Client: The target is F0F1 ATP synthase subunit epsilon from Cryptobacteroides: MKLVIVSPTRTLCSTETDEVTFPGSAGRFTVLTGHAPLLSSLSAGEITYTSGKDRTVIAVKSGVVRVKDDNIEACVVTAEGDKR

The starting antibody Fv is: VH: DVKLVESGGGLVKLGGSLKLSCAASGFTFSDYWMSWVRQTPEKRLELVAVIDDGIGQTYYPDTVKGRFTISRDNAQNTLYLQMSSLKSEDTALYYCARLYVSSYIIKSYWGQGTTLTVSS VL: DVVMTQTPLSLPVSLGDQASISCRSSQSFVGSSRLNRLHWYLQKPGQSPKLLIYKLSNRASGVPDRFSGSGSGTDFTLKISRVEAEDLGVYFCSQVRNNSYTFGGGTKLEIK

Modelled complex:
Amino acid sequence: MKLVIVSPTRTLCSTETDEVTFPGSAGRFTVLTGHAPLLSSLSAGEITYTSGKDRTVIAVKSGVVRVKDDNIEACVVTAEGDKR
Amino acid sequence: DVKLVESGGGLVKLGGSLKLSCAASGFTFSDYWMSWVRQTPEKRLELVAVIDDGIGQTYYPDTVKGRFTISRDNAQNTLYLQMSSLKSEDTALYYCARLYVSSYIIKSYWGQGTTLTVSS
Amino acid sequence: DVVMTQTPLSLPVSLGDQASISCRSSQSFVGSSRLNRLHWYLQKPGQSPKLLIYKLSNRASGVPDRFSGSGSGTDFTLKISRVEAEDLGVYFCSQVRNNSYTFGGGTKLEIK
């Protein structure tokens, strides 16, 4: 799956993955390869995805995600304020 | 160790109803997509229901849509299949399965199955 | 509606032979990761199916390297370089589309 996560100011993620978990407004959910089309709003929480053997976590305050044909596009407002 | 144990199979009349159960252990049940797969007397495998890990989205093939309902109880680590309006074509061995894989989820698990026989 | 067609339906072999099983999808896969939707299962006599190859070519845990998966477009192949007695059973290909699995009809690998 192609995962793209953007904020109003920058691209936060552009990578290949086969598993992404989102903090949906109705609860957490996971997108796997071959997922049906989905449009969901995001609440405050964490987006978690796996690239290779590495797991990455992105903290968000809100957003929206679209899934179609193994393309995942999320537009988010970050909880950015601390960088490591 | 991961364990999936199906129960509730039996002999049912045409047009009848039956509910299958699957007890899950050895993994965090609520984190995984779960499914029911049946094996026909001709040994063909058919997915009959799937439920996601979170918001309770469900998916059914047209052959059972409107007749079968998958559900889960994450507090009791139990998966269910409610079947109604049963047809002779529904006669099969029904597996509870954790099918869906990724680079992180590299294993799948199937139970032993429970048999449904639909008779006239 | 996607149909997965396997050939042959029965594959008699001698131990030590190479075996090749074909799987064909009635429709091209759609999406950015379309080949990652193809998986192979082995059902040994009296057992439940087990994952053998996932995402086209990746061996599941404990699967020996004599098994390999490949393919493109609508045509996919499972190869066994040297068949052993423990490899006997029924092989199923599958694809995931719109959250659902479709399975091939199966190929029985058996001793001549």

Consultant: All structures and binding outcomes here are computed, and none has been measured experimentally.

Client: Take Y to F at position H:59 with N to D at position L:99, numbering each chain sequentially (H: heavy, L: light, unprefixed for the target). H:Y59 rests on A36, while L:N99 hydrogen-bonds to the G34 and A36 backbone and contacts H35. Do these swaps help or hurt?

Consultant: They hurt badly in the prediction, leaving no reliable pose. A negative charge may suit that backbone poorly, but the lost tyrosine hydroxyl could also matter. The starting design remains the incumbent, our best so far.

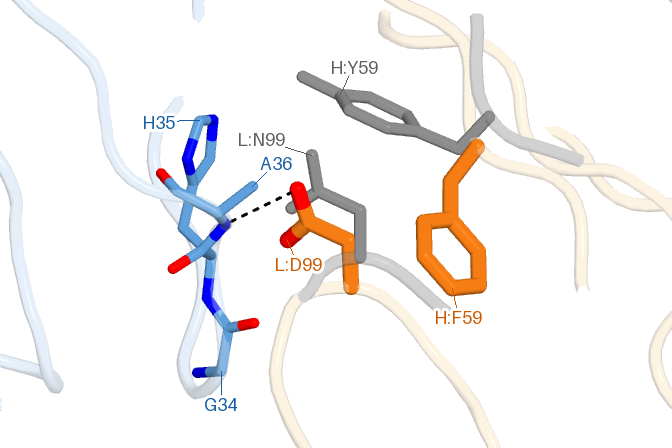
N to D at L:99 and Y to F at H:59 near G34, H35 and A36, with old side chains gray, new ones orange and target residues blue. These views use one predicted model apiece and draw its polar contacts as dashes; only those that persist from model to model count as bonds in the text.

Client: H:W33, in CDR-H1, hydrogen-bonds to the T30 backbone and lies against L32 and H35. L:V96 touches G34. Does W to L at position H:33, with V to Y at position L:96, leave binding intact?

Consultant: No, predicted binding is severely impaired, with no dependable pose. Leucine lacks tryptophan's broad ring and hydrogen-bond donor, and tyrosine may crowd G34. Either could be responsible.

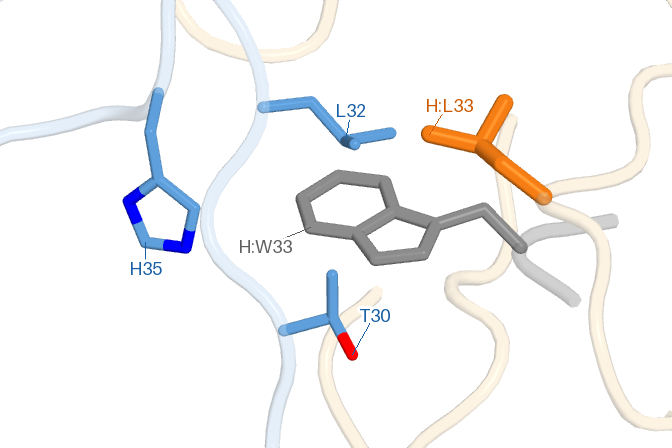
W to L at H:33, with T30, L32 and H35.

Client: H:Y100, in CDR-H3, leans on L32. Is Y to F at position H:100 a gain or a loss, in your view?

Consultant: Seemingly a wash in the prediction, so the incumbent stays. Phenylalanine still meets L32, suggesting the hydroxyl is dispensable, although some heavy-chain contacts with F29 and T30 drop away.

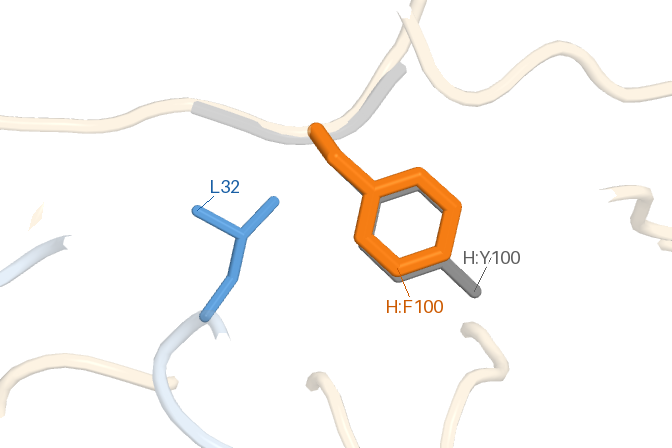
Y to F at H:100, with L32.

Client: L:S33, in CDR-L1, hydrogen-bonds to the M1 backbone and touches D70. Is binding gained or reduced with S to I at position L:33?

Consultant: Neither; predicted binding is about unchanged. Isoleucine makes no lasting target contact, so the serine's interactions probably contribute little.

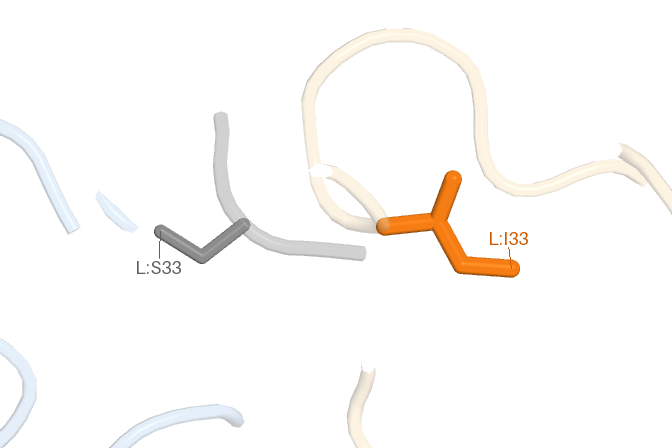
S to I at L:33, with the old binder laid onto the new pose and no target residue close enough to draw.

Client: H:D53, in CDR-H2, sits against T30 and hydrogen-bonds to both its backbone and side chain. Should I expect D to Y at position H:53 to boost binding?

Consultant: No, expect a decline. Tyrosine reaches R28 and keeps one bond to T30, but loses the backbone bond. H:I55 also leaves F29, and H:Y104 leaves E19 and R55. Compact aspartate probably fits this strand better.

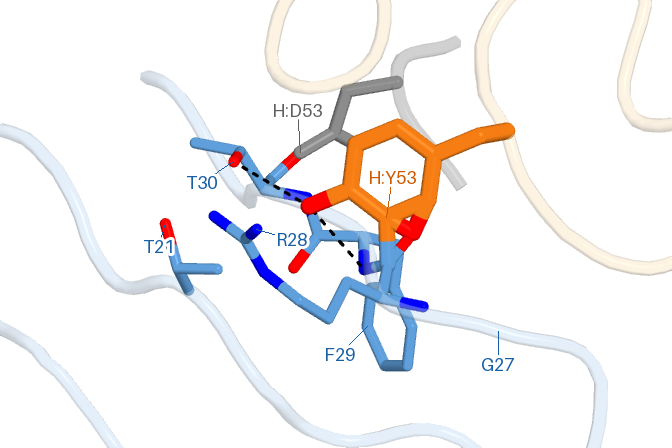
D to Y at H:53, with the old binder laid onto the new pose, near G27, R28, F29 and T30.

Client: Consider D to S at position H:53, the same T30 partner, with Y to Q at position H:104, whose ring lies against E19 and R55. Does the pair help or hurt?

Consultant: It hurts predicted binding. Serine keeps just the side-chain bond to T30, and glutamine finds no stable partner. That fits a need for both T30 bonds, but the swaps' effects cannot be separated.

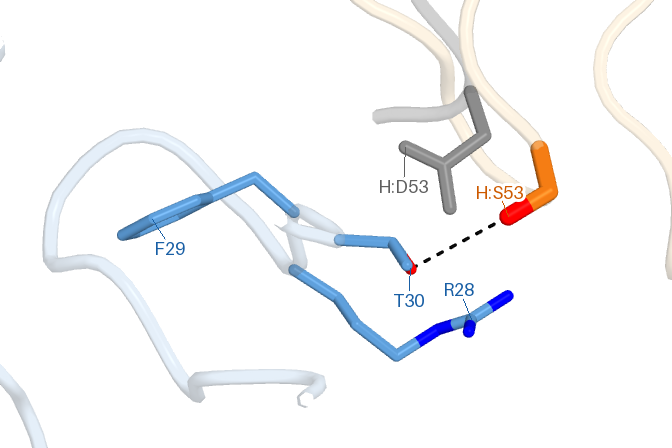
D to S at H:53, with R28, F29 and T30.

Client: L:G31 only grazes D69 and D70. Does G to R at position L:31 leave binding intact?

Consultant: Yes, essentially untouched in the prediction. Arginine merely brushes D69, forming no salt bridge. L:R37 gains contact with T33, and L:S33 loses its M1 bond. Proximity to an acid is apparently not enough to make a positive charge useful.

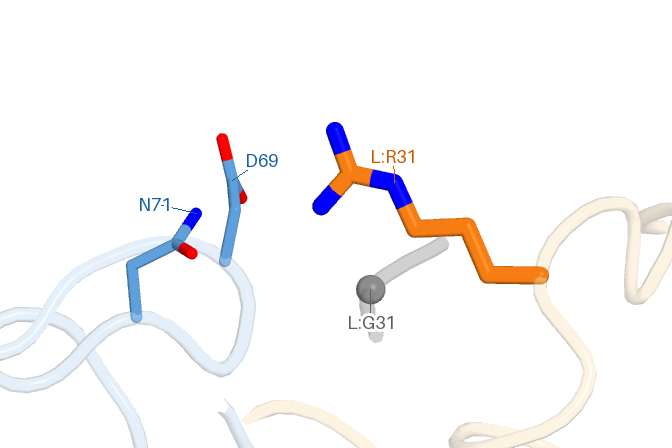
G to R at L:31, with the old binder laid onto the new pose, near D69 and N71.

Client: H:S102 touches D18 and hydrogen-bonds to E19. L:N98, in CDR-L3, pairs backbone to backbone with G34 and contacts A36. Would you call S to Y at position H:102, with N to W at position L:98, a gain or a loss?

Consultant: Seemingly a heavy loss, as no credible pose is predicted. Both swaps put large rings where small polar residues approach the target closely. Crowding is plausible at either site.

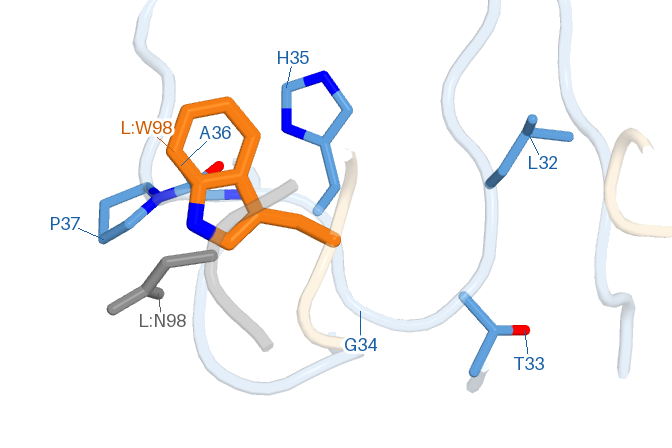
N to W at L:98, with the variant laid onto the earlier design's pose, beside the target loop from L32 to P37.

Client: H:I105 rests against E19. Is binding gained or reduced with I to W at position H:105?

Consultant: Neither, by the prediction. Tryptophan contacts T30 and L32 instead, while L:N36 and L:R37 pick up T33. There seems to be room for bulk, but no advantage, so the incumbent stands.

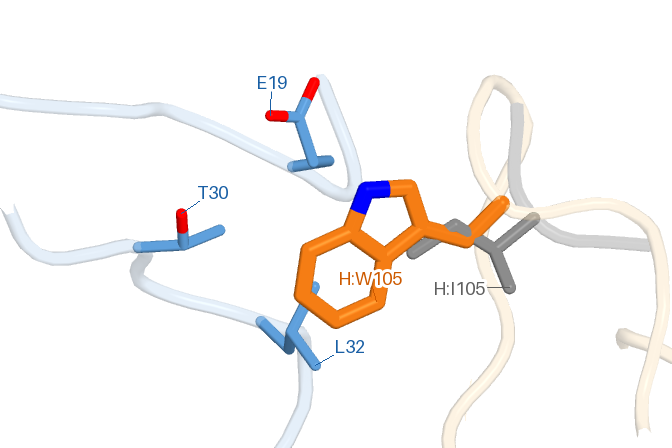
I to W at H:105, with E19, T30 and L32.

Client: Back to the glycine skimming D69 and D70: should I expect G to L at position L:31 to boost binding?

Consultant: No, expect no real change. Leucine scarcely reaches D69, and L:R37 again gains T33. With charged and hydrophobic swaps faring alike, this position looks peripheral.

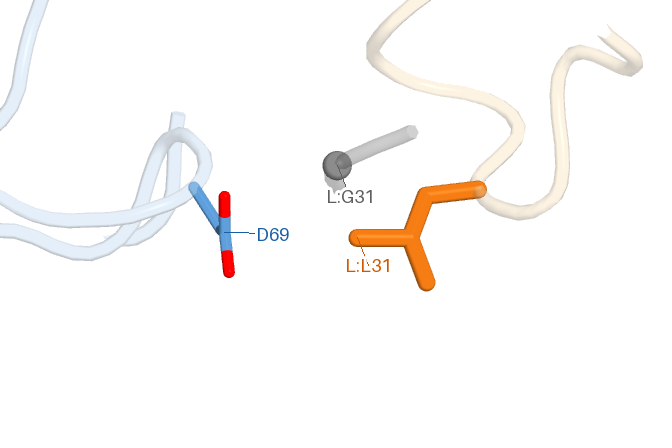
G to L at L:31, with the old binder laid onto the new pose, near D69.

Client: Now pair G to A at position L:31, beside those same acids, with R to K at position L:97, which only brushes G34. Does that help or hurt?

Consultant: It helps predicted binding, and this variant becomes the incumbent, carrying both swaps forward. Alanine has no persistent contact and lysine still hardly meets G34, so their own contacts do not explain it. Elsewhere, H:Q57 gains L38, H:S102 settles against E19 and L:N36 gains T33, while L:S33 loses its M1 bond. The loops may shift subtly, but neither swap can take sole credit.

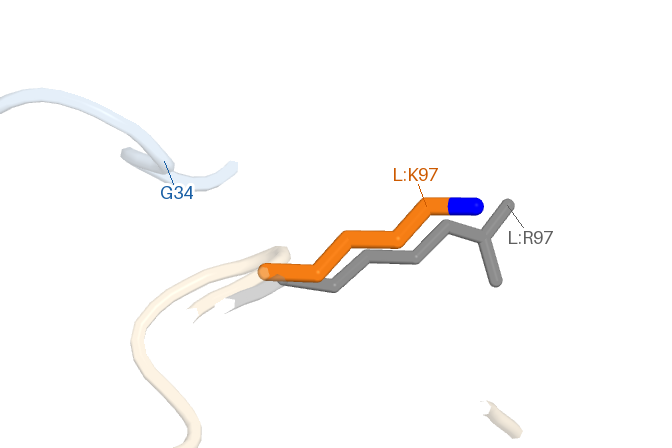
R to K at L:97, with G34.

Client: In this incumbent, H:S102 nestles against D18 and E19. Does S to T at position H:102 leave binding intact?

Consultant: No, it impairs predicted binding. Threonine keeps E19 but loses D18, while H:Y104 leaves R55 and L:N36 leaves T33. Even an extra methyl seems hard to accommodate, consistent with the tyrosine variant here.

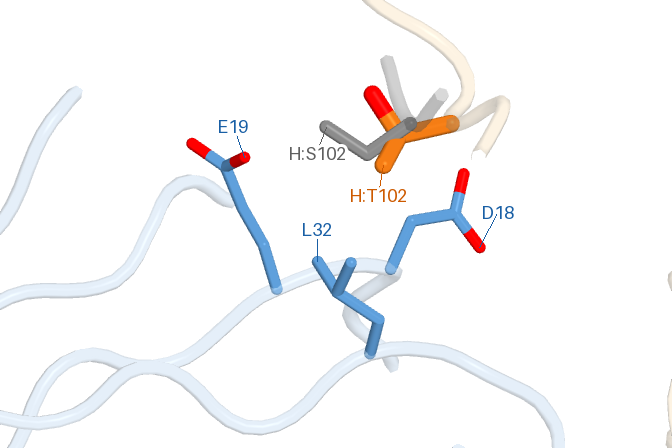
S to T at H:102, with D18, E19 and L32.

Client: H:S103 hydrogen-bonds to D18 through both backbone and side chain. Is S to K at position H:103 a gain or a loss, in your view?

Consultant: Seemingly a loss of predicted binding. Lysine keeps the backbone bond and lies along D18 and G52, but forms no salt bridge. Its neighbours gain bonds to E19 and K53, while contacts with L38, R55 and T33 disappear. The serine hydroxyl probably serves D18 better than a long, charged chain.

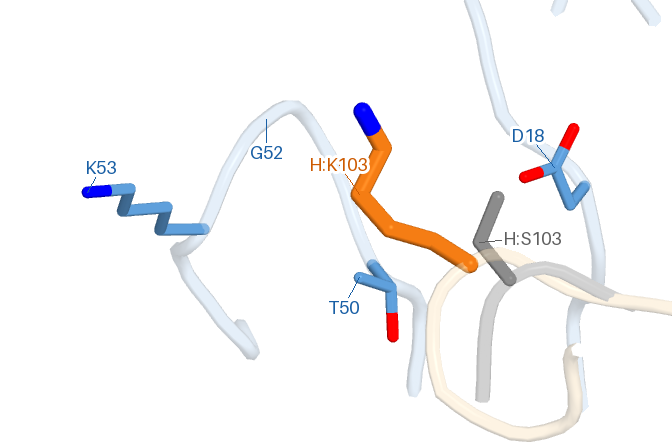
S to K at H:103, with D18, T50, G52 and K53.

Client: L:N36, in CDR-L1, touches T33. Is binding gained or reduced with N to K at position L:36?

Consultant: Reduced, in the prediction. Lysine trades T33 for a salt bridge with E16, and H:S102 gains a bond to E19. However, H:D53 and H:I55 lose F29, and H:Q57 loses its bond to H35. The new charge pair may pull the antibody away from its CDR-H2 contacts.

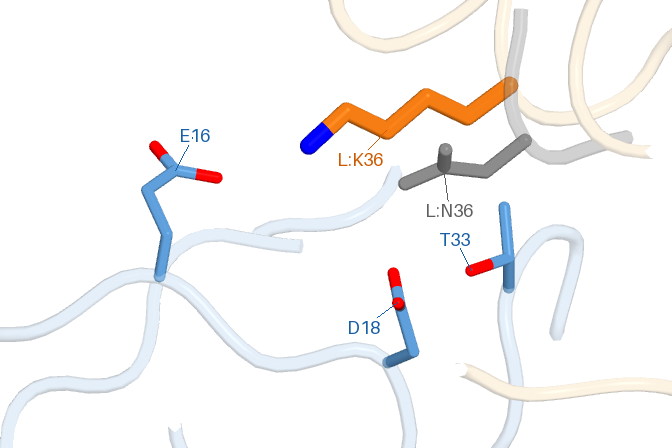
N to K at L:36, with E16, D18 and T33.

Client: H:S103 has those two bonds to D18, and L:V96 now just skirts T33 and G34. Should I expect S to G at position H:103, with V to I at position L:96, to boost binding?

Consultant: No, expect a decline. Glycine's backbone bonds to E19 instead, and H:S102 also loses D18, while isoleucine settles against G34. Losing the hydroxyl may again be the cost, though this variant does not isolate it.

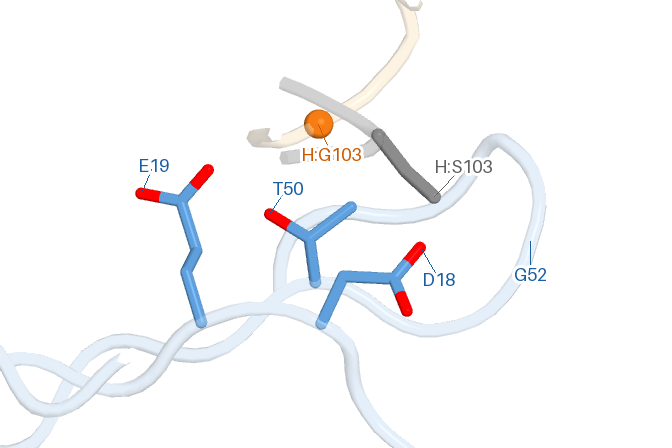
S to G at H:103, with D18, E19, T50 and G52.

Client: H:Y104 lies against E19 and R55. Does Y to R at position H:104 help or hurt?

Consultant: It helps predicted binding, and the swap joins the incumbent. Arginine forms a salt bridge with E19 and stays against R55, while H:S102 regains its E19 bond. These gains apparently outweigh the like charge of R55 and the light chain's lost T33 contacts. The earlier glutamine had neither this reach nor this charge.

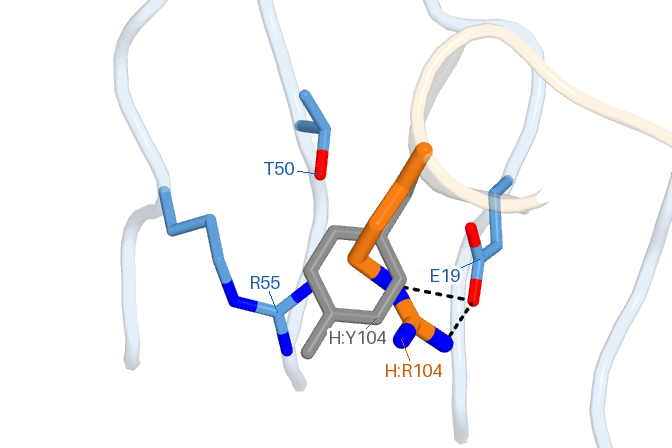
Y to R at H:104, with E19, T50 and R55.

Client: H:Y100 still rests on L32. Does Y to M at position H:100 leave binding intact?

Consultant: Yes, and the prediction improves, making this variant the incumbent. Methionine contacts T30 as well as L32. Since phenylalanine made no difference in the starting design, the benefit probably comes from a flexible chain fitting the surface, beyond simply removing the hydroxyl.

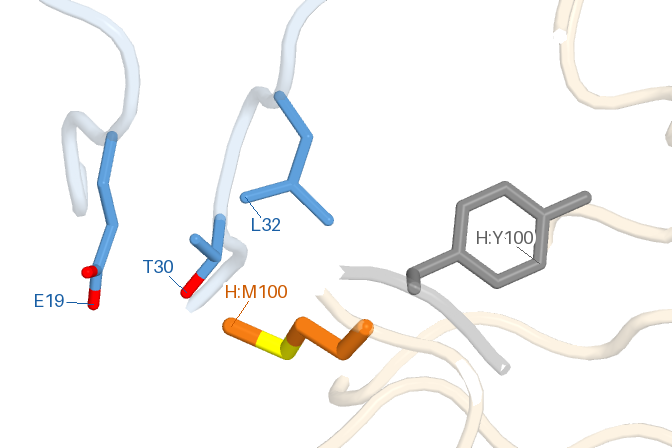
Y to M at H:100, with E19, T30 and L32.

Client: Which design is best overall?

Consultant: That one, with G to A at position L:31, R to K at position L:97, Y to R at position H:104 and Y to M at position H:100. Its modelled interface is confident, and it is predicted to bind far better than the start.

Its sequence is: VH: DVKLVESGGGLVKLGGSLKLSCAASGFTFSDYWMSWVRQTPEKRLELVAVIDDGIGQTYYPDTVKGRFTISRDNAQNTLYLQMSSLKSEDTALYYCARLMVSSRIIKSYWGQGTTLTVSS VL: DVVMTQTPLSLPVSLGDQASISCRSSQSFVASSRLNRLHWYLQKPGQSPKLLIYKLSNRASGVPDRFSGSGSGTDFTLKISRVEAEDLGVYFCSQVKNNSYTFGGGTKLEIK

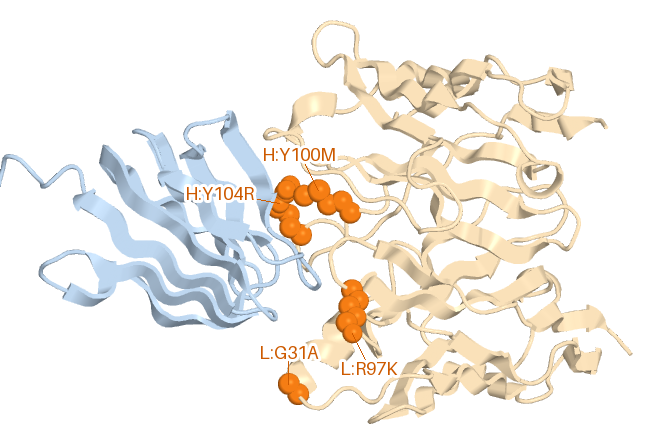
The whole final complex, with the target pale blue, the binder pale orange and side chains that differ from the start as orange spheres.

Client: What does this target want from a binder?

Consultant: Along the stretch from A26 to L38, the predictions favor a compact hydrogen-bond acceptor at H:53 for T30, flexible hydrophobic packing at H:100 for T30 and L32, and nonpolar contact from H:I55 around F29. H:W33 bonds to the T30 backbone, and L:N98 and L:N99 hold the G34 to A36 loop. Those three look worth keeping, though each was changed only alongside another swap.

At D18 and E19, they favor small serines at H:102 and H:103, followed by a long, positive side chain at H:104. Salt bridges complete the modelled interface: L:K55 with D18, L:R34 with D69, L:R37 with D70 and H:D31 with R28. Positions L:31, L:33 and H:105 appear tolerant.

The predictions argue against bulk at H:53 or H:102, losing the H:103 hydroxyl, and adding lysine merely because an acid is nearby. A new salt bridge seems useful only when the main heavy-chain contacts survive it.